Client: My target is a carboxypeptidase-like regulatory domain-containing protein from Bacteroidota.

Target sequence: MKPVKQASFFFLFLFIFSFARGQYVQPERNDTTIIMSQLPFDTAAARAALGRGNSTIKGVAFTKPRSGDGSKSWSWKRIYANKAMVTLFPVTPYFLDFLELKKKKQNLQKLRYVYLSNEAYQFRLTAITNSNGEFTFPNMKPGRYYLETTVGQVVSGTVDVYAGHANTNYGNVNYYQQKNYSNDYYDLATKFVEIQKDGEVVEIKLK

Starting minibinder: MSISIYFALDKVLDELDDIYEAVYMALDKVKELEKKYGSKDKEVFEKIIKPLEELIEVIREAISFVEDLLEYFDYFEEE

Predicted starting complex, target first:
């Protein structure tokens, strides 16, 4: 009696839970749209472009300081990309079509995403910036490349918020309360780079 | 439209950014000096600060124009 009744109760509870869980799980998201370039990807051209050459791309990645409200400063100061990954892609007709589609058709609010194919994504190089935002891609061939990275910053501080007042024998007294804030900001830095001659050293600002 | 024009304008923008940073740094240094020594000679510091502020605005306008030109000569407009 105990094993059968407990087993029946557990089975009924698990069945009900499974039924309720299925009802809480929304149907598959049919409102998500994935767009990819329809141009063929020339794997041989991409592989050849990333082969060994005698040129170098040197760069520094940075952004401008932001205020607590997220607006960028027009100051001379820089926020360097510290230990950030810089990704380099060879420019191909496929890649340019991908970038154009992303500019014209991506809409995150409507769940419309533009993706690079897995094959095209495999043909990239990476470098890591140092604490001064500096990076290098050695042994490059002449050609056209696209670089991107994300530069993060944290903005912290305090603000005085009006908290009330009192009328005293000495006049009005206003009270303020300090509130702390800490906001994270991320800036996408991108650049097209051209190496015209083998052996060339190209210096860039990635921002 | 030429890809070489796009890359040339991008180089111009980099140089304008360098000029902007240099001028802004000079302005900040003069303002620091004014804060330390300016109670006696406010007019002298204003004669330096005002032209630097005007130069910064002109450089900002030039940067904005080059940025607009880069949009107009977009890398993808090669027809």
């Amino acid at each position: 009696m105990k094993p059968v009744k407990q087993a029946s109760f557990f089975f009924l509870f698990l069945f009900i839970f499974s039924f309720a869980r299925g009802q809480y799980v929304q149907p598959e998201r049919n409102d998500t749209t994935i767009i990819m370039s329809q141009l063929p990807f020339d794997t041989a051209a991409a592989r050849a472009a990333l082969g060994r050459g005698n040129s170098t791309i040197k760069g520094v990645a940075f952004t401008k300081p932001r205020s607590g409200d997220g607006s960028k400063s027009w100051s001379w100061k820089r926020i360097y990309a510290n230990k950030a990954m810089v990704t380099l892609f060879p420019v191909t007709p496929y890649f340019l079509d991908f970038l154009e589609l992303k500019k014209k058709k991506q809409n995150l609010q409507k769940l419309r995403y533009v993706y690079l194919s897995n094959e095209a994504y495999q043909f990239r190089l990476t470098a890591i910036t140092n604490s001064n935002g500096e990076f290098t891609f050695p042994n490059m061939k002449p050609g056209r490349y696209y670089l991107e990275t994300t530069v993060g910053q944290v903005v912290s501080g305090t603000v005085d918020v009006y908290a009330g007042h009192a009328n005293t024998n000495y006049g009005n007294v206003n009270y303020y309360q300090q509130k702390n804030y800490s906001n994270d900001y991320y800036d996408l830095a991108t650049k097209f780079v051209e190496i015209q001659k083998d052996g060339e050293v190209v210096e860039i600002k990635l921002k | 439209m030429s890809i070489s024009i796009y890359f040339a304008l991008d180089k111009v923008l980099d140089e304008l950014d360098d000029i902007y940073e240099a001028v802004y740094m000079a302005l900040d240094k003069v303002k620091e000096l004014e804060k330390k020594y300016g109670s006696k000679d406010k007019e002298v510091f204003e004669k330096i600060i005002k032209p630097l502020e005007e130069l910064i605005e002109v450089i900002r306008e030039a940067i904005s124009f080059v940025e607009d030109l880069l949009e107009y000569f977009d890398y993808f407009e090669e027809e």

Consultant: All structures and binding effects here are computed, not measured.

Client: What does E21N+M25F+R60M do to the binder?

Consultant: It is predicted to be harmless, though the binder docks differently. Originally, E21 and M25 lie against target W76, E21 forms a salt bridge with target R78, and R60 rests on target W74. Now N21 hydrogen-bonds to the backbone of target F192, F25 meets target L96 and F192, and M60 has no stable partner. With no net gain, the starting design remains the incumbent.

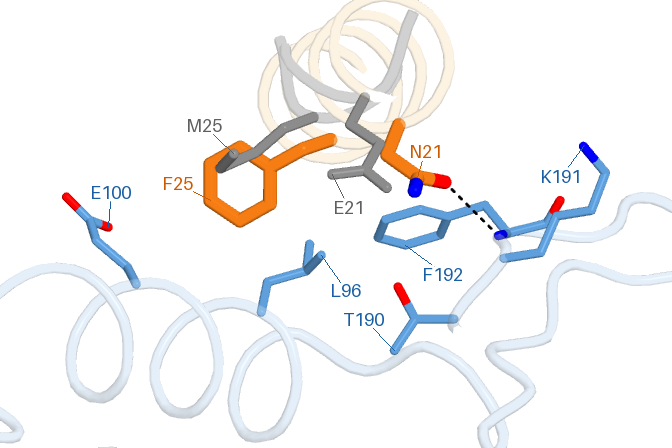
E21N and M25F near target L96 and F192, with the old binder overlaid on the new pose, old side chains gray, new ones orange and target residues blue. The close-ups each come from a single predicted structure, whose polar contacts are dashed; the description keeps to bonds found in a majority of the models.

Client: And F76E?

Consultant: This too is predicted to be harmless, and the incumbent stays. Binder F76 sits in the terminal loop against target L96 and L99, whereas glutamate finds no lasting contact. That hydrophobic contact seems dispensable in this design.

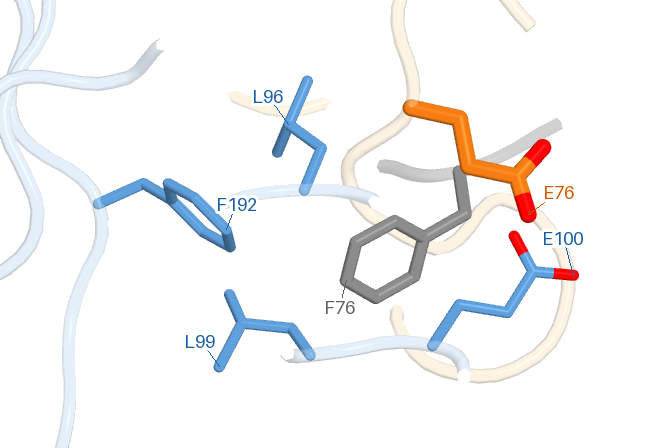
F76E with target L96, L99, E100 and F192.

Client: How about I3Y+E21A+R60F?

Consultant: The prediction is harmful, so we drop it. In the incumbent, I3 touches target R144, E21 engages target W76 and R78, and R60 touches target W74. The mutant has no reliable pose. Tyrosine may crowd its site, and alanine cannot form a salt bridge, but the effects cannot be separated.

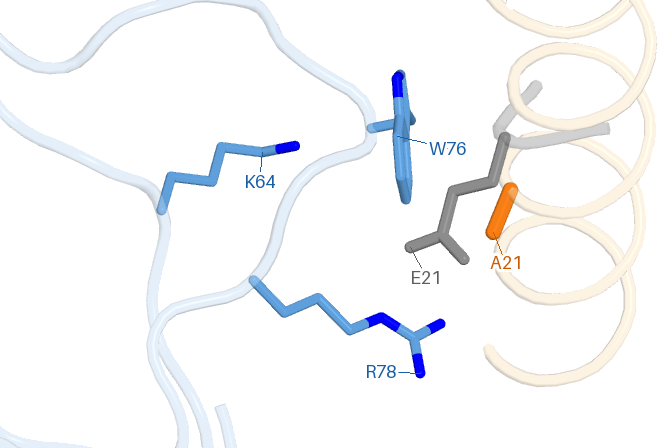
E21A with target K64, W76 and R78.

Client: What about I3L+L13N+E53K?

Consultant: This mutant is predicted to be helpful and becomes the incumbent. In the first helix, L3 keeps the contact with target R144 and adds target F192, perhaps because leucine branches farther from the backbone. N13 only grazes target K207, and position 53 stays clear of the target. The pose shifts: binder Y6 gains a backbone partner in target F192 and D17 pairs with target R78, while D74 loses target K103. No mutation can be credited individually.

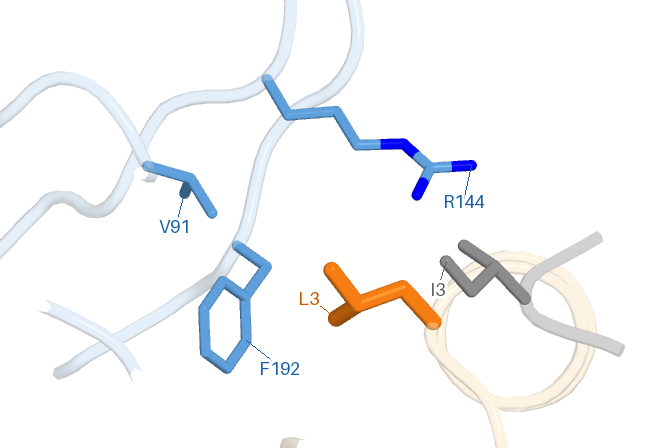
I3L with target V91, R144 and F192.

Client: What happens with E67S?

Consultant: It is predicted to be harmless, leaving the incumbent in place. Neither side chain at this second-helix position holds on to the target. Elsewhere, binder E21 gains a salt bridge to target K64 as D17 loses one to target R78, apparently an even trade.

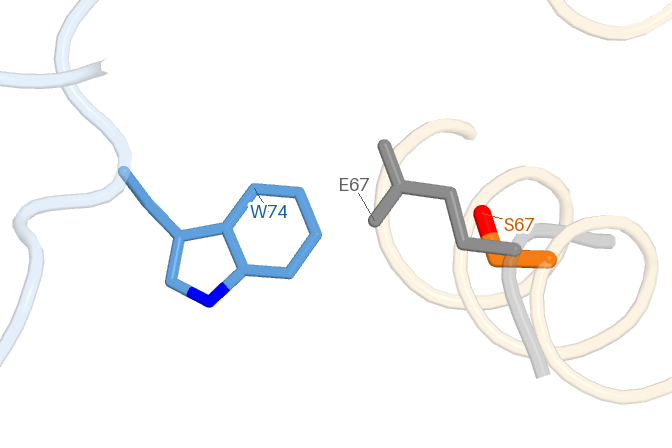
E67S with target W74.

Client: And F7V+E21Y+E67F?

Consultant: We discard that combination, as it is predicted to be harmful. Binder F7 covers target R144, F192, V193 and E194, and valine may be too short to replace it. Tyrosine also removes the charge E21 offers target R78, while position 67 had no contact to lose. Without a dependable mutant pose, these explanations remain guesses.

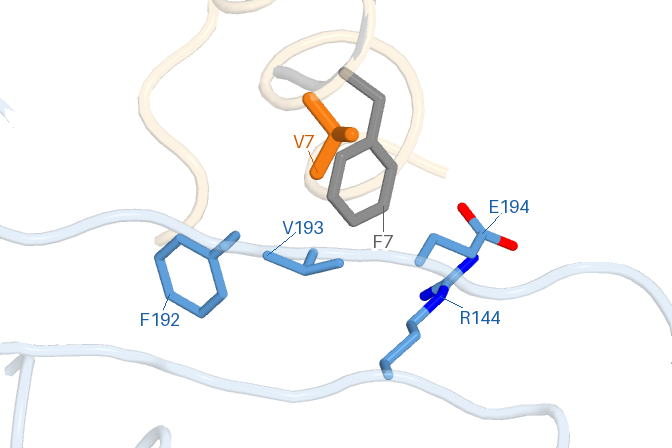
F7V with target R144, F192, V193 and E194.

Client: What does F7M do?

Consultant: On its own it is predicted to be helpful, making this the new incumbent. Methionine gives up target R144 but still lies across F192, V193 and E194. A long, flexible, nonpolar chain may fit these strands better than a rigid ring. Binder D18 and D74 gain salt bridges to target R78 and K104 respectively, while D17 loses its pairings with target R78 and K205.

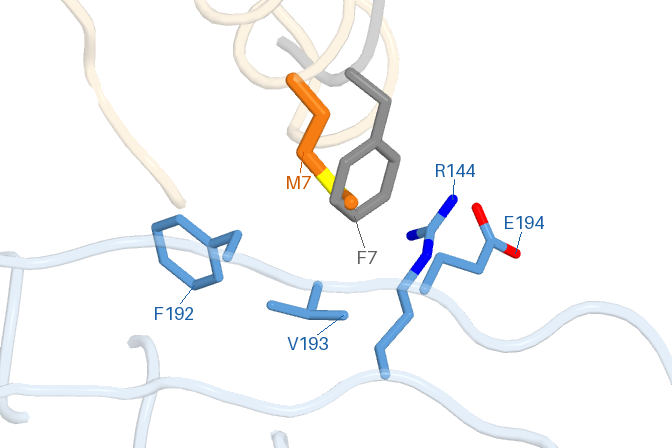
F7M with target R144, F192, V193 and E194.

Client: How does N13D fare?

Consultant: Harmless, by prediction, and it is not carried forward. Where N13 brushed target K207, aspartate forms a salt bridge. But binder D17 loses its own bridge to that lysine, so the new charge seems merely to take over an existing job.

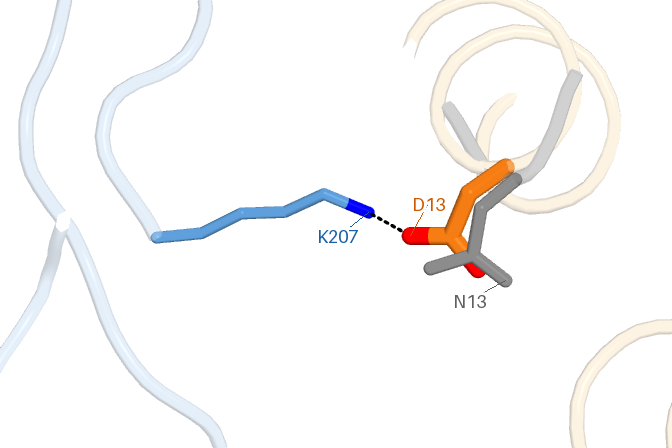
N13D with target K207.

Client: What about Y20R+R60D?

Consultant: The pair is predicted to be harmful, and the incumbent stands. Binder Y20 both leans on target W74 and hydrogen-bonds to its backbone, whereas arginine keeps only the bond. D60 lacks the contact R60 made with that tryptophan, and binder I63 loses it too. Uncovering this large aromatic side chain is a plausible cost.

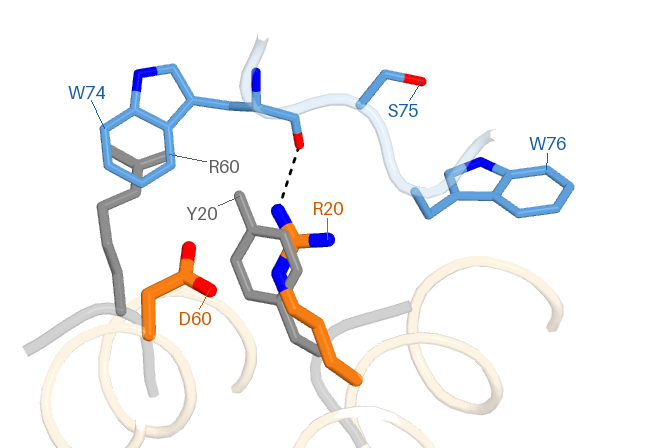
Y20R and R60D with target W74, S75 and W76.

Client: And M7S+E71T+D74A?

Consultant: It is predicted to be very harmful and is set aside. No trustworthy pose emerges. Small, polar serine probably cannot cover target F192, V193 and E194 as M7 does. The mutant also replaces E71, which has a backbone hydrogen bond with target K103, and D74, which pairs with target K104 but sits near the like-charged E100. Any of these could matter.

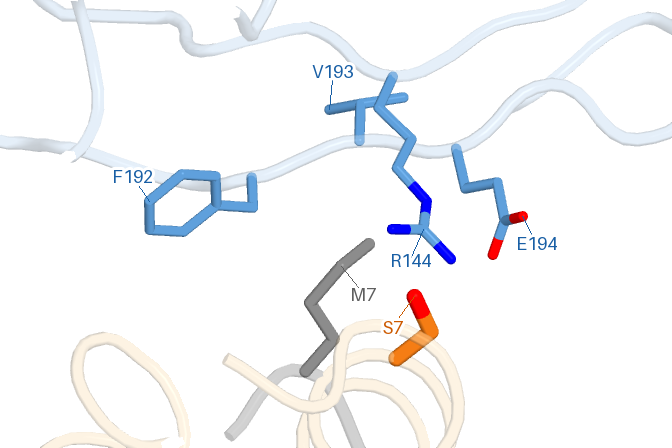
M7S with target R144, F192, V193 and E194.

Client: What comes of S4N+M25R?

Consultant: These mutations are predicted to be harmless, and we keep the incumbent. Asparagine hydrogen-bonds to target R144 just as serine does. Arginine, with its long aliphatic stem, takes methionine's place against target W76. Both roles are preserved.

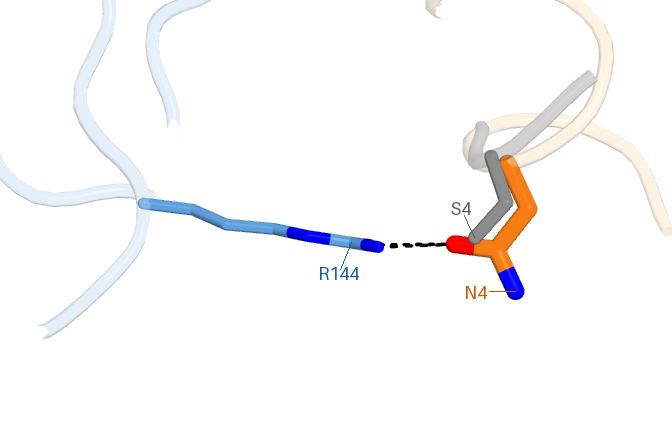
S4N with target R144.

Client: How about D10E+D74P+Y75S+F76W?

Consultant: Together they are predicted to be helpful, and the mutant takes over as incumbent. D10 had a salt bridge with target K191, whereas the longer E10 lies along K191 and F192 and hydrogen-bonds to the F192 backbone.

In the binder's loop, P74 rests on target K103, giving up a salt bridge to K104 but removing an acid beside target E100. S75 trades tyrosine's broad packing for a hydrogen bond to target K104. Binder W76 keeps phenylalanine's contact with target L96, reaches target F192 and hydrogen-bonds to the L96 backbone, something a phenyl ring cannot do. Binder E79 also gains a salt bridge to target R144. Which mutation matters most is unresolved.

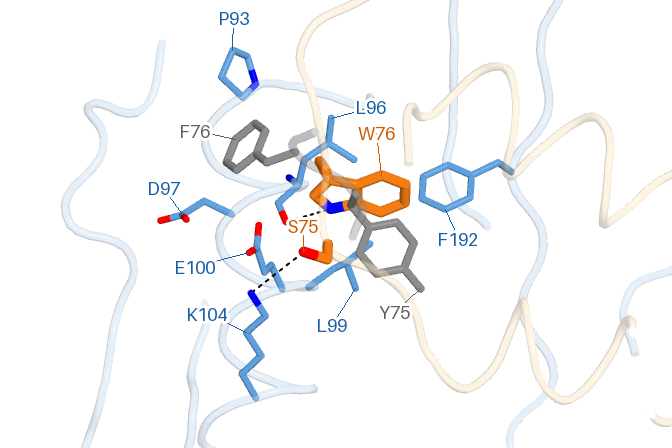
F76W and Y75S with target L96, E100, K104 and F192.

Client: What does M25R do by itself?

Consultant: Alone, it is predicted to be harmless, so the incumbent keeps methionine. Either residue lies against target W76, which suggests that a long side chain serves here whether or not its tip is charged.

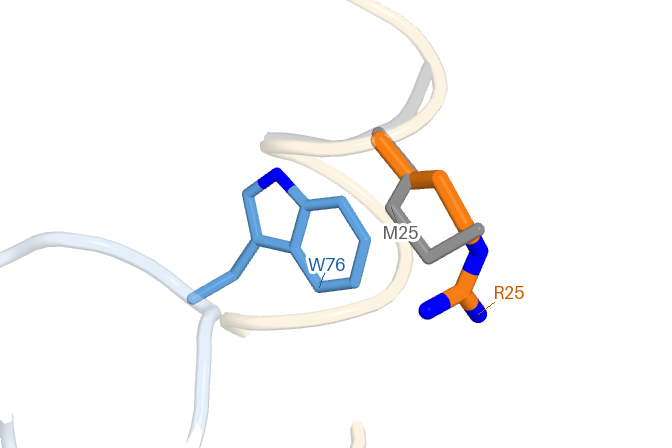
M25R with target W76.

Client: And E10S+E21L+E79D?

Consultant: The predicted effect is severely harmful, so nothing is retained. S10 scarcely reaches target K191 and loses E10's hold on target F192. L21 still touches target W76 but cannot pair with R78. The shorter D79 loses the salt bridge to target R144. Reach and charge both appear to count, though their shares are unknown.

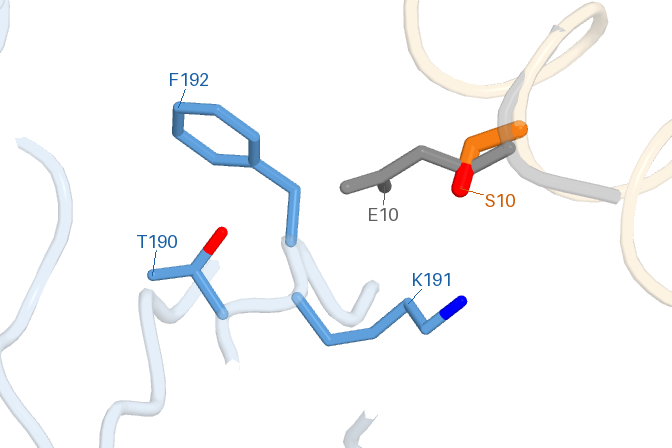
E10S with target T190, K191 and F192.

Client: What about M7E+P74G+E79D?

Consultant: It is predicted to be highly harmful, and the incumbent holds. There is no credible pose, so I can only infer causes. Glutamate would put a charge where M7 covers target F192 and V193, close to the acidic E194. Glycine removes the proline resting on target K103 and may loosen the loop, and D79 may again fall short of target R144.

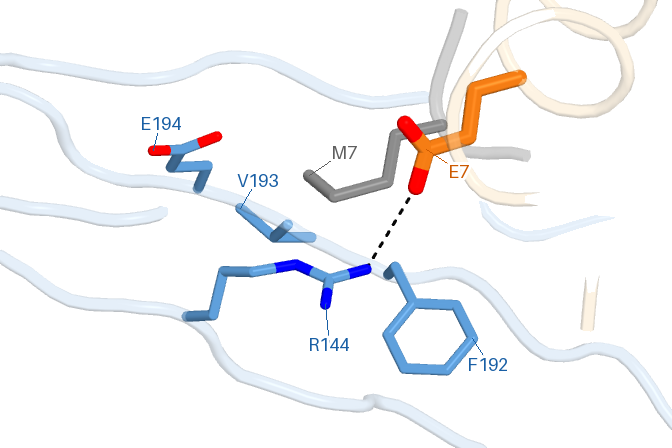
M7E with target R144, F192, V193 and E194.

Client: How does Y20F+S64R turn out?

Consultant: Predicted to be helpful, it replaces the incumbent. F20 loses tyrosine's hydrogen bond to the backbone of target W74, but lies against both W74 and S75. Binder R64 settles on that tryptophan, which serine hardly reached. Binder D17 and E21 also gain salt bridges to target K64. Covering target W74 seems more valuable than the hydrogen bond, although neither mutation is isolated.

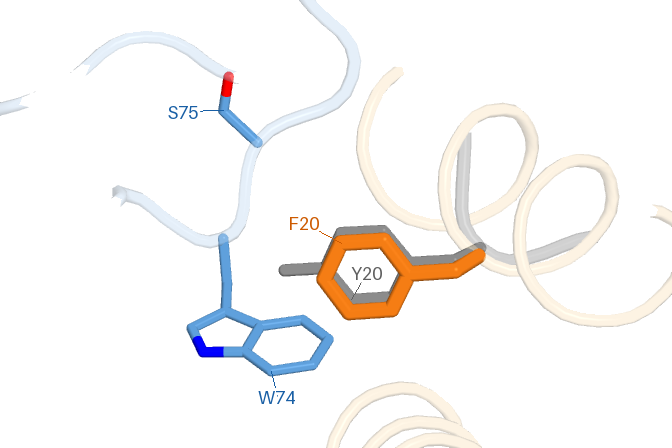
Y20F with target W74 and S75.

Client: And F20R+S75Y?

Consultant: This one is predicted to be harmful and is not adopted. R20 still touches target W74 and hydrogen-bonds to the backbone there and at target S75, but brings a positive charge near target K64. Binder E21 loses its bridge to that lysine, and D18 its bridge to target R78. At binder position 75, both side chains only skim the target. Repulsion may contribute, though neither mutant with R20 tests it alone.

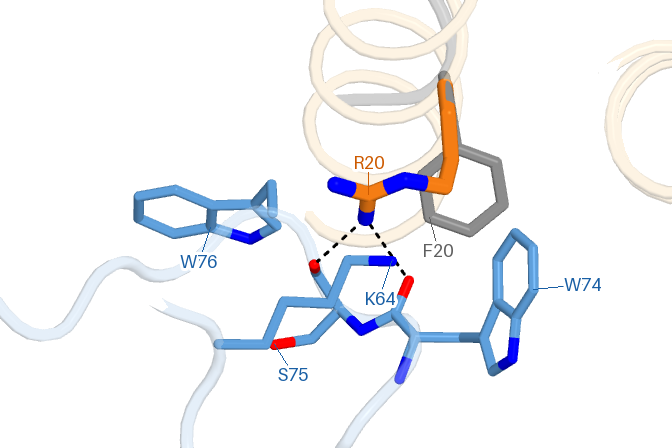
F20R with target K64, W74, S75 and W76.

Client: Which design is best overall?

Consultant: The incumbent, carrying I3L+F7M+D10E+L13N+Y20F+E53K+S64R+D74P+Y75S+F76W. It is predicted to bind far better than the starting design, with a confidently modelled interface.

Final sequence: MSLSIYMALEKVNDELDDIFEAVYMALDKVKELEKKYGSKDKEVFEKIIKPLKELIEVIREAIRFVEDLLEYFPSWEEE

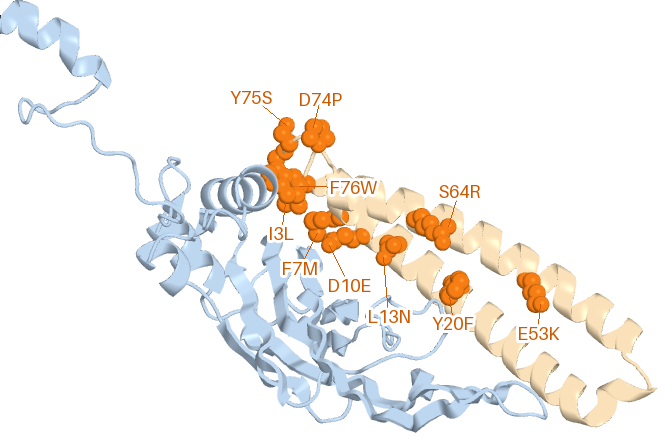
The final complex, with the target pale blue, the binder pale orange and side chains that differ from the start as orange spheres.

Client: So what does this target want from a binder?

Consultant: The predictions favor covering two aromatic patches, with acidic residues between them. Around target F192, the binder uses L3, Y6, M7 and E10, plus W76 from its loop. Methionine at position 7 has the clearest support, because it helps alone. Around target W74 and W76, the predictions favor aromatic rings at binder positions 20 and 24 and long side chains at 25, 60 and 64.

Binder D14, D17, D18 and E21 complement the target's basic K191, K207, K64, K205 and R78, while E79 reaches target R144. Binder positions 4, 13, 25 and 67 tolerate the alternatives tried singly or in harmless pairs.

The predictions argue against small or charged residues at binder position 7, shorter side chains at 10 and 79, and arginine at 20. Removing the acid at 21 also looks risky, being tolerated only with a different pose. These warnings all come from combined mutations, so each remains an inference.